Biochemist: How does a binder cover a greasy surface without stranding the charges around it? That is the problem on integration host factor subunit alpha, from Sphingomonadaceae.

The target is MDIHGTLTRSDLGDALHHKVGLSKSDALHMVEQILDRISDALASGENVKITNFGTFLLNEKAERIGRNPKTGEEATISARCVVTFRPSQGLRNQVAGSSEG

Our first template, a helical minibinder, is DSPEAELDIKTFIAIALMEAIINYLRELLEIIKKPSLRKPIYALISKLQKKIAEVKKNGAKDPKEVALAALANFFALMAHILSQ

Co-folded model of the target and the binder:
């Protein structure tokens, strides 16, 4: 395993080739298509949930959100979108706990 | 009337995505102690910070490609970490 330099789309393609049996070029093409769809979803303002991994959330979290009881008309609206990644519990456990055993 | 000077919404989202990845990677460094795993985490953080600066300065011709590359690197790093 080579982590020299950067983990690349080629590294993902190699994993897919090994686990699924696709040729390397087919695996790279599939990786690009999957990532393209995730990128489009984020660009279109939709959250992206990846099962057992986590969620990229788009929020209008301004630093000063007054109140938000879905009828109150308070006030100050955030000026911009914020993206947050929330790991799944499974991912958190795997990352933290190789010593859980 | 160039459409590049003000970061359009897609470019802004690509930057926000990279910042979200950086923030999560910094949280991982509080948990992960193995130097062999910390080195690539630092490397990706640095690469994303340089890309954010470049995009803020020059804009992005294809904000979708910027987001895709960031996600590809992030998923590859996470797959490596999880295989340990």
């Amino acid at each position: 395993m080579d982590i020299h330099g950067t983990l690349t789309r080629s590294d993902l393609g190699d994993a897919l080739h090994h686990k699924v049996g696709l040729s390397k070029s087919d695996a790279l093409h599939m990786v690009e298509q999957i990532l393209d769809r995730i990128s489009d979803a984020l660009a279109s303002g939709e959250n992206v949930k990846i099962t057992n991994f986590g969620t990229f959330l788009l929020n209008e979290k301004a630093e000063r959100i007054g109140r938000n009881p879905k009828t109150g008309e308070e006030a100050t609206i955030s000026a911009r979108c914020v993206v947050t990644f929330r790991p799944s519990q499974g991912l958190r456990n795997q990352v933290a706990g190789s010593s859980e055993g | 009337d160039s459409p590049e000077a003000e970061l359009d919404i897609k470019t802004f989202i690509a930057i926000a995505l990279m910042e979200a990845i950086i923030n999560y990677l910094r949280e991982l460094l509080e948990i992960i102690k193995k130097p062999s795993l910390r080195k690539p985490i630092y490397a990706l953080i640095s690469k994303l910070q340089k890309k954010i600066a470049e995009v803020k300065k020059n804009g992005a011709k294809d904000p979708k490609e910027v987001a895709l590359a960031a996600l590809a690197n992030f998923f590859a790093l996470m797959a490596h970490i999880l295989s340990q």

Structural biologist: Every structure and outcome here is computed, so effects on binding are plausible estimates rather than measurements.

Biochemist: In binder helix 3, what about F to S at position 75 and A to G at position 76?

Structural biologist: F75 nestles against target L35, I38, I50 and F53, and A76 against L7 and L12. The variant is inferior by the score. It has no reliable placement, probably because hydrophobic bulk disappears and glycine loosens the helix.

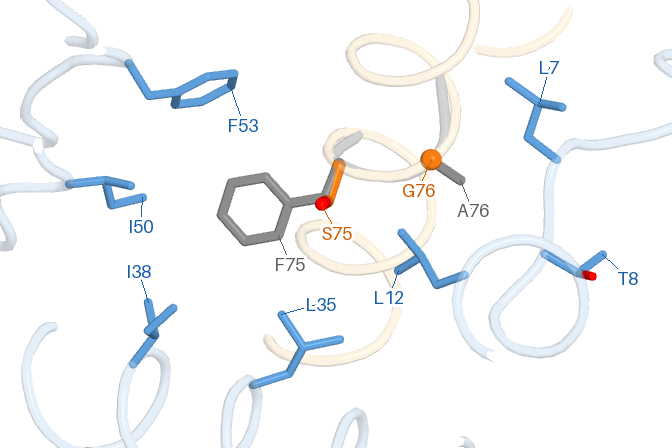
Mutations to S75 and G76 overlaid on the template's pose near target L12 and F53, with old side chains gray, new orange and target residues blue. Dashes in these pictures mark polar contacts in a single prediction; the text counts only contacts that most of the models share.

Biochemist: And A to R at position 67, with A to N at position 69?

Structural biologist: A67 grazes target S39, while A69 has no regular partner. This variant is far superior by the score and becomes the template. R67 hydrogen-bonds to target S39 and N69 to target R9, so longer polar groups may suit this rim.

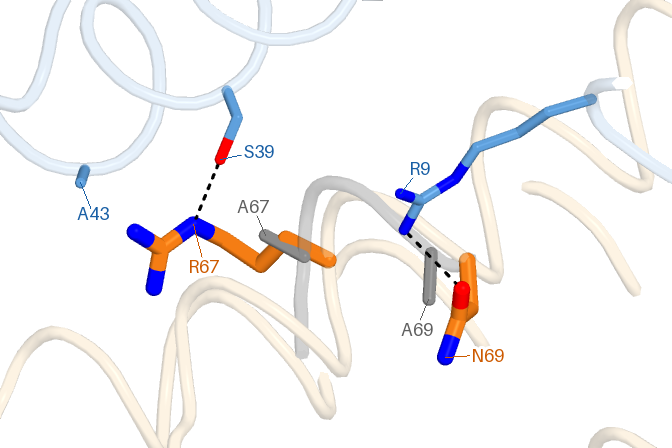
Mutations to R67 and N69 beside target S39 and R9.

Biochemist: A to Y at position 20, plus I to T at position 32?

Structural biologist: A20 in helix 1 meets target V83 and T84; loop residue I32 meets V95. By the score, the pair is far inferior. Its placement is uncertain, but tyrosine may crowd the target strand, or threonine may cover less.

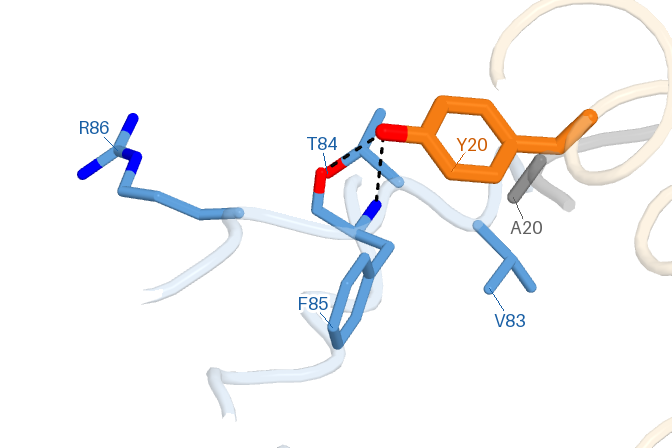
Mutation to Y20 near target V83 and T84.

Biochemist: What of F to Y at position 12 and L to F at position 71?

Structural biologist: F12 touches target A79; L71 touches I38, S39 and F56. The result is inferior. Y12 moves to target R80 and C81, and F71 to L35 while keeping F56. The ring may fit less well than leucine.

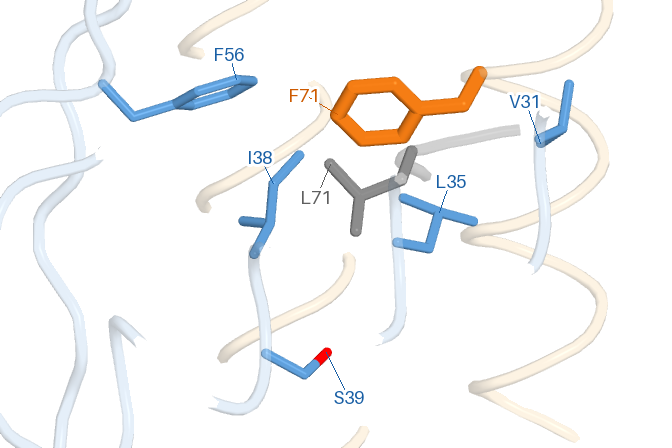
Mutation to F71 among target L35, I38 and F56.

Biochemist: R to K at position 67, with L to Y at position 82?

Structural biologist: R67 hydrogen-bonds to target S39, and L82 rests on L91, Q94 and V95. The score rates this far inferior. No dependable pose emerges, though tyrosine could be too bulky for that target helix.

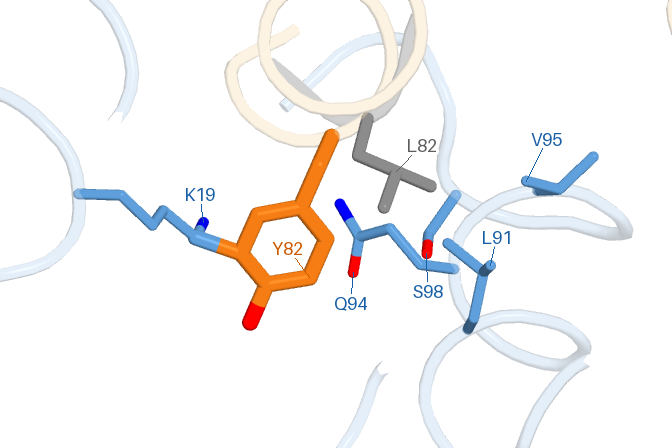
Mutation to Y82 near target L91, Q94 and V95.

Biochemist: L to W at position 17, and L to Y at position 44?

Structural biologist: L17 lies against target L42 and F56; L44 in helix 2 brushes T6. This comes out far inferior. The complex is uncertain, but tryptophan plausibly overfills the leucine's space.

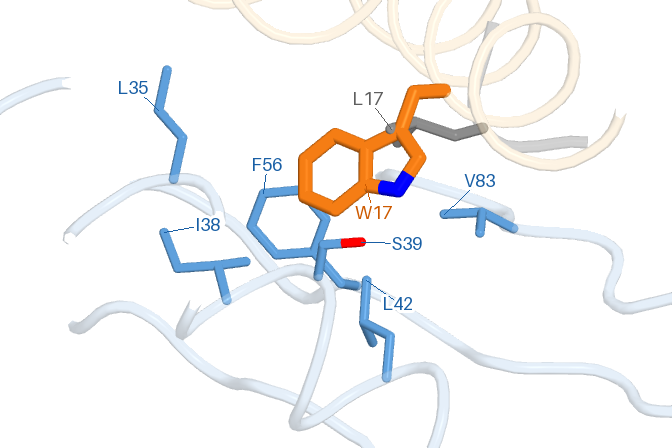
Mutation to W17 near target L42 and F56.

Biochemist: How about I to R at position 9 and A to V at position 79?

Structural biologist: I9 has no lasting contact, and A79 skims target L12. Superior by the score, this becomes the template. Binder R9 forms a salt bridge with target E60 and a hydrogen bond to the A43 backbone. These may matter more than V79, which only skims target L12 and A15, but neither mutation is isolated.

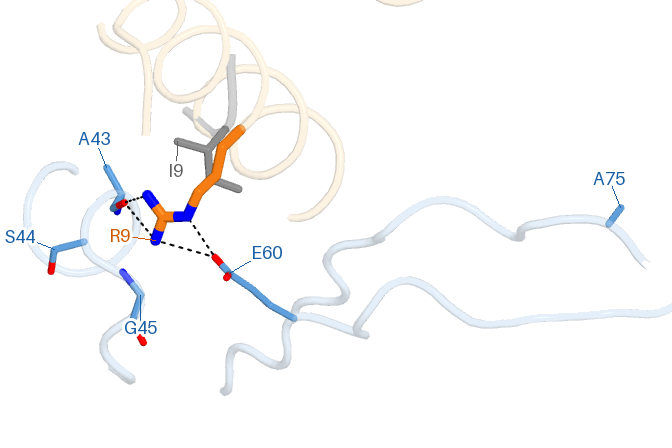
Mutation to binder R9 beside target A43 and E60.

Biochemist: L to A at position 17, with M to V at position 78?

Structural biologist: L17 covers target L42 and F56; M78 covers F53 and L91. The variant proves far inferior. A17 merely grazes target V83, and V78 keeps only F53, suggesting an underfilled core.

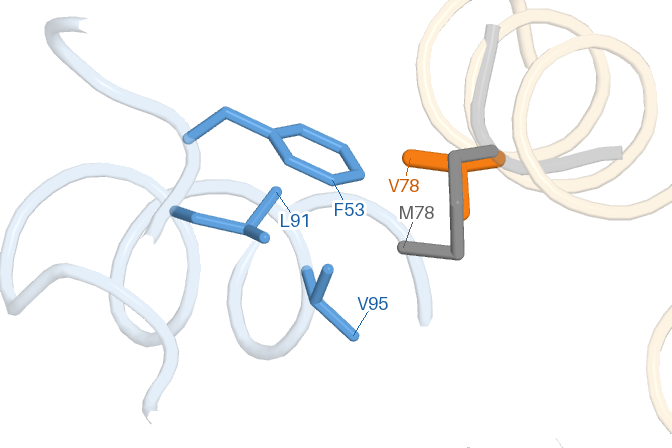
Mutation to V78 near target F53 and L91.

Biochemist: I to F at position 21, and K to L at position 47?

Structural biologist: I21 brushes target F56, while K47 pairs with D2 and touches T6. The score is essentially unchanged. F21 packs against target F56, but L47 loses the salt bridge, so the effects may cancel.

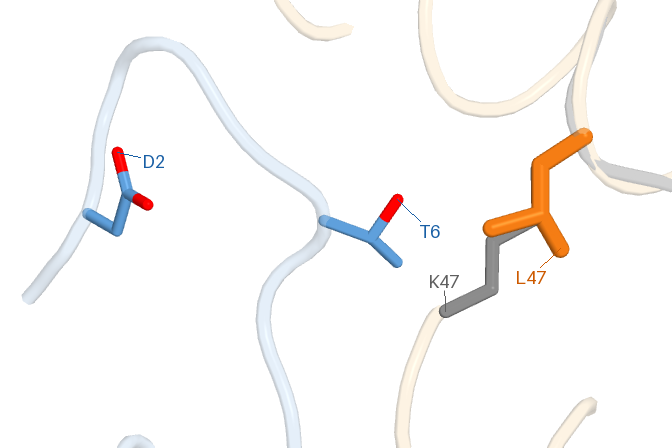
Mutation to L47 near target D2 and T6.

Biochemist: What about A to L at position 16 and L to Y at position 71?

Structural biologist: A16 faces target C81, V82 and V83; L71 meets I38, S39 and F56. This is far inferior by the score. The binder shifts, with L16 keeping only target V83 and Y71 meeting L35 and F56. Like phenylalanine, tyrosine loses I38, suggesting a shape mismatch.

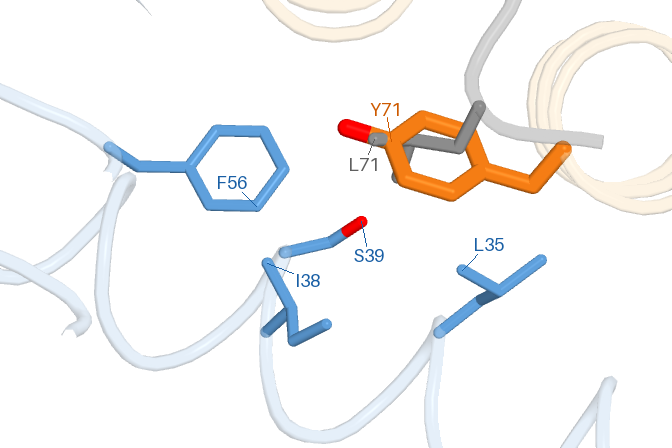
Mutation to Y71 among target L35, I38 and F56.

Biochemist: L to W at position 17, now with A to Y at position 43?

Structural biologist: L17 sits on target L42 and F56, and binder A43 grazes target H4 and T6. The combination ranks far inferior, without a trustworthy pose. Tryptophan is the shared suspect, although both variants containing it also add a tyrosine.

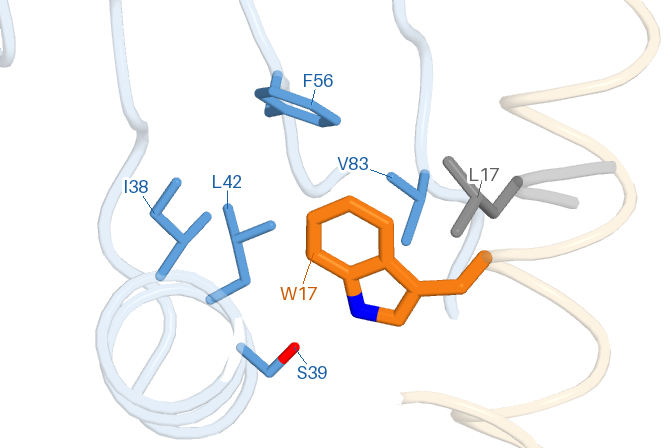
Mutation to W17 beside target L42, F56 and V83.

Biochemist: N to Y at position 69, plus L to V at position 77?

Structural biologist: N69 hydrogen-bonds to target R9, and L77 touches L7. The variant roughly ties with the template. Both contacts vanish, but gains elsewhere, including binder Y24 against target L91, may compensate.

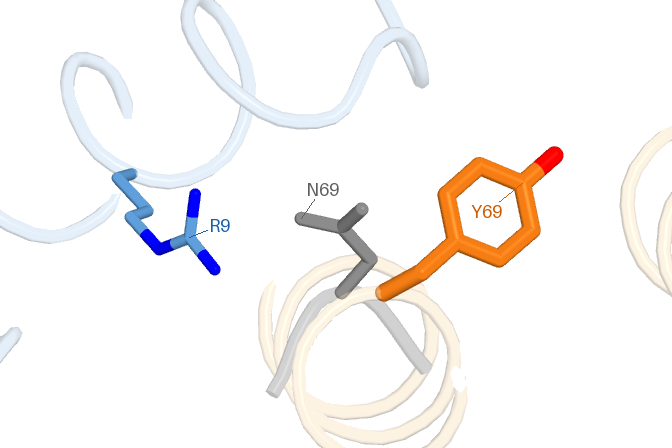
Mutation to Y69 near target R9.

Biochemist: I to V at position 13, with L to R at position 71?

Structural biologist: I13 contacts target L42, A43, L58 and C81; L71 contacts I38, S39 and F56. By the score, this is far inferior. No convincing pose results, and burying arginine's charge among hydrophobic groups is a likely cost.

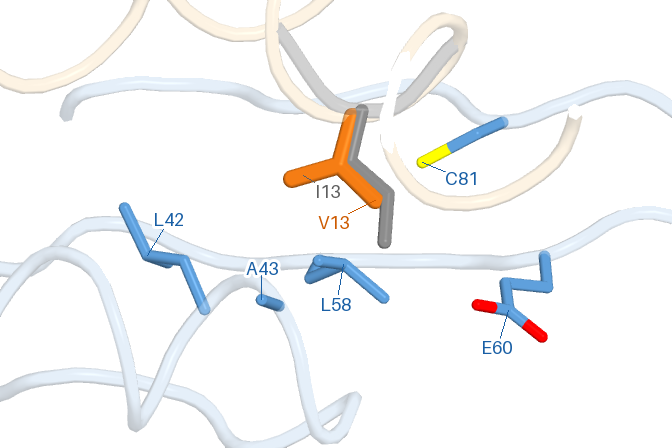
Mutation to V13 overlaid on the template's pose near target L42, A43 and L58.

Biochemist: D to R at position 8, and L to K at position 68?

Structural biologist: D8 lacks a steady partner, while L68 touches target L35 and S39. The pair is superior by the score and joins the template. R8 stays unengaged, but K68 keeps target L35 and forms salt bridges with E32 and D36. Those plausibly outweigh repulsion from nearby target R9, though R8 may contribute too.

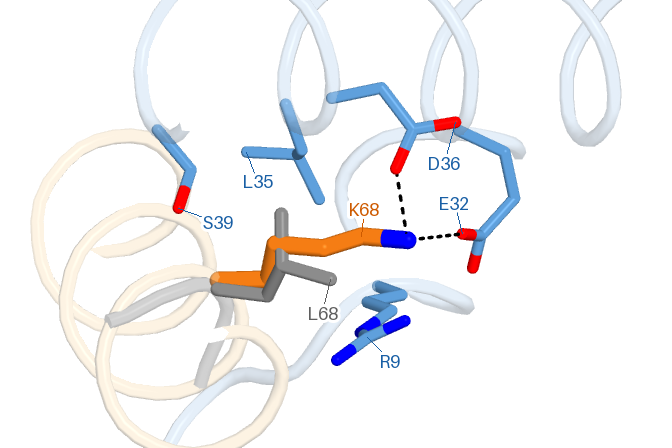
Mutation to K68 among target R9, E32, L35 and D36.

Biochemist: How about A to N at position 43 and A to Y at position 72?

Structural biologist: Binder A43 skims target G5 and T6; A72 sits against target R9 and L35. This one scores as inferior. N43 disengages, Y72 keeps only L35, and binder K47 loses target D2 and T6. The ring may be too large there.

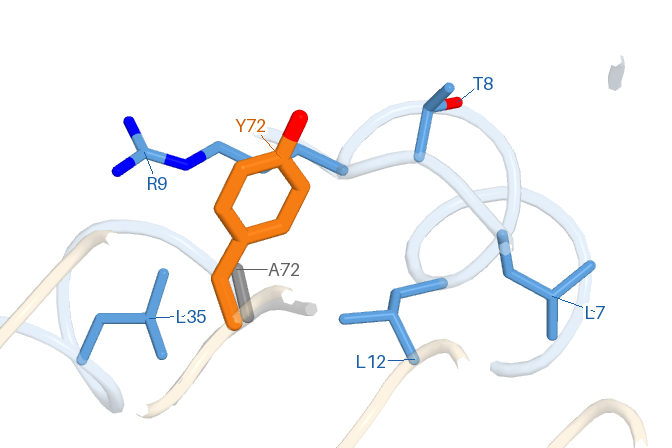
Mutation to Y72 near target R9 and L35.

Biochemist: A to S at position 43, with L to K at position 44?

Structural biologist: Both original residues brush target T6, and the alanine also G5. The score hardly moves. Neither replacement holds a contact, and binder K47 again loses its partners, suggesting that helix 2 is peripheral.

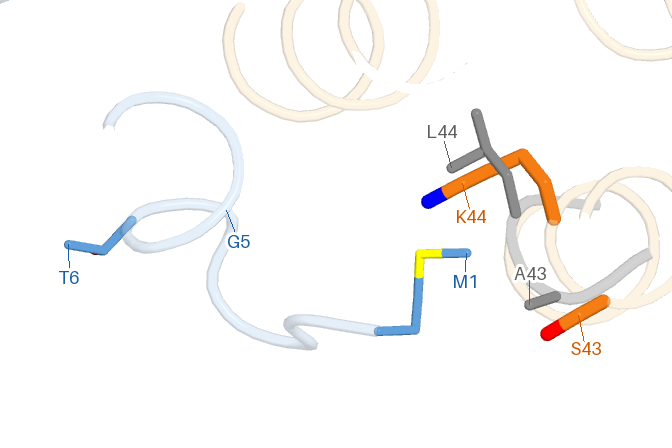
Mutations to S43 and K44 near target G5 and T6.

Biochemist: A to L at position 16, and A to T at position 43?

Structural biologist: A16 meets target V82 and V83; binder A43 skims G5 and T6. The outcome is about level. L16 reaches target C81 and V83, while T43 remains marginal. This tolerance points to Y71 as the likelier problem in the earlier L16 variant.

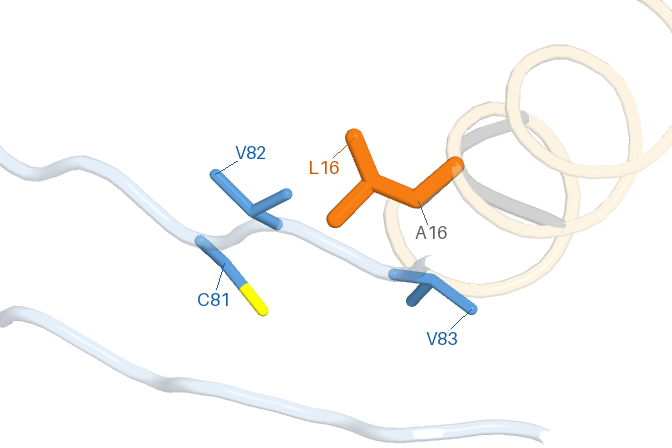
Mutation to L16 beside target C81, V82 and V83.

Biochemist: A to G at position 16, with R to M at position 67?

Structural biologist: A16 rests on target V82 and V83, and R67 hydrogen-bonds to S39. Variant and template are comparable by the score. G16 only grazes the strand, while M67 packs against target A43, perhaps offsetting the lost bond.

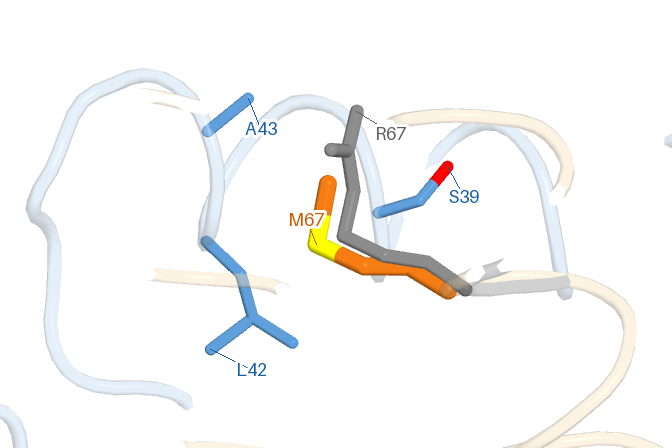
Mutation to M67 near target S39 and A43.

Biochemist: Which design leads overall?

Structural biologist: The template carrying R67, N69, R9, V79, R8 and K68, which is far superior to the start by the score and has a confidently predicted interface.

Its sequence is DSPEAELRRKTFIAIALMEAIINYLRELLEIIKKPSLRKPIYALISKLQKKIAEVKKNGAKDPKEVRKNALANFFALMVHILSQ

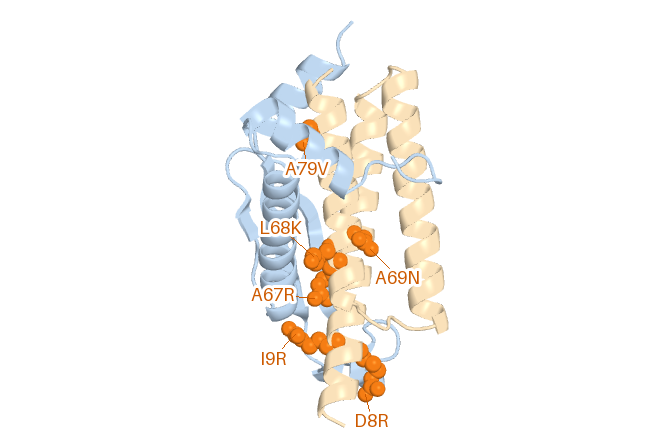
The final complex, with target pale blue, binder pale orange and side chains differing from the start as orange spheres.

Biochemist: So what does this target want from a binder?

Structural biologist: The predictions favor a hydrophobic core from helices 1 and 3. Binder I13, L17 and L71 supply branched aliphatic groups around target I38, L42 and F56. Binder F74, F75 and M78 gather around target F53, and L82 covers L91 and V95. Small side chains seem preferable at binder positions 20 and 72.

At the rim, they favor long, complementary charges: binder K64 and K68 toward target E32, D36 and D40. Binder R9, R67 and N69 offer hydrogen bonds, though the latter two appear replaceable.

Paired mutations leave individual blame uncertain, but the predictions argue against shrinking the core, placing bulky rings at binder positions 17, 20, 71, 72 or 82, and burying a charge at 71.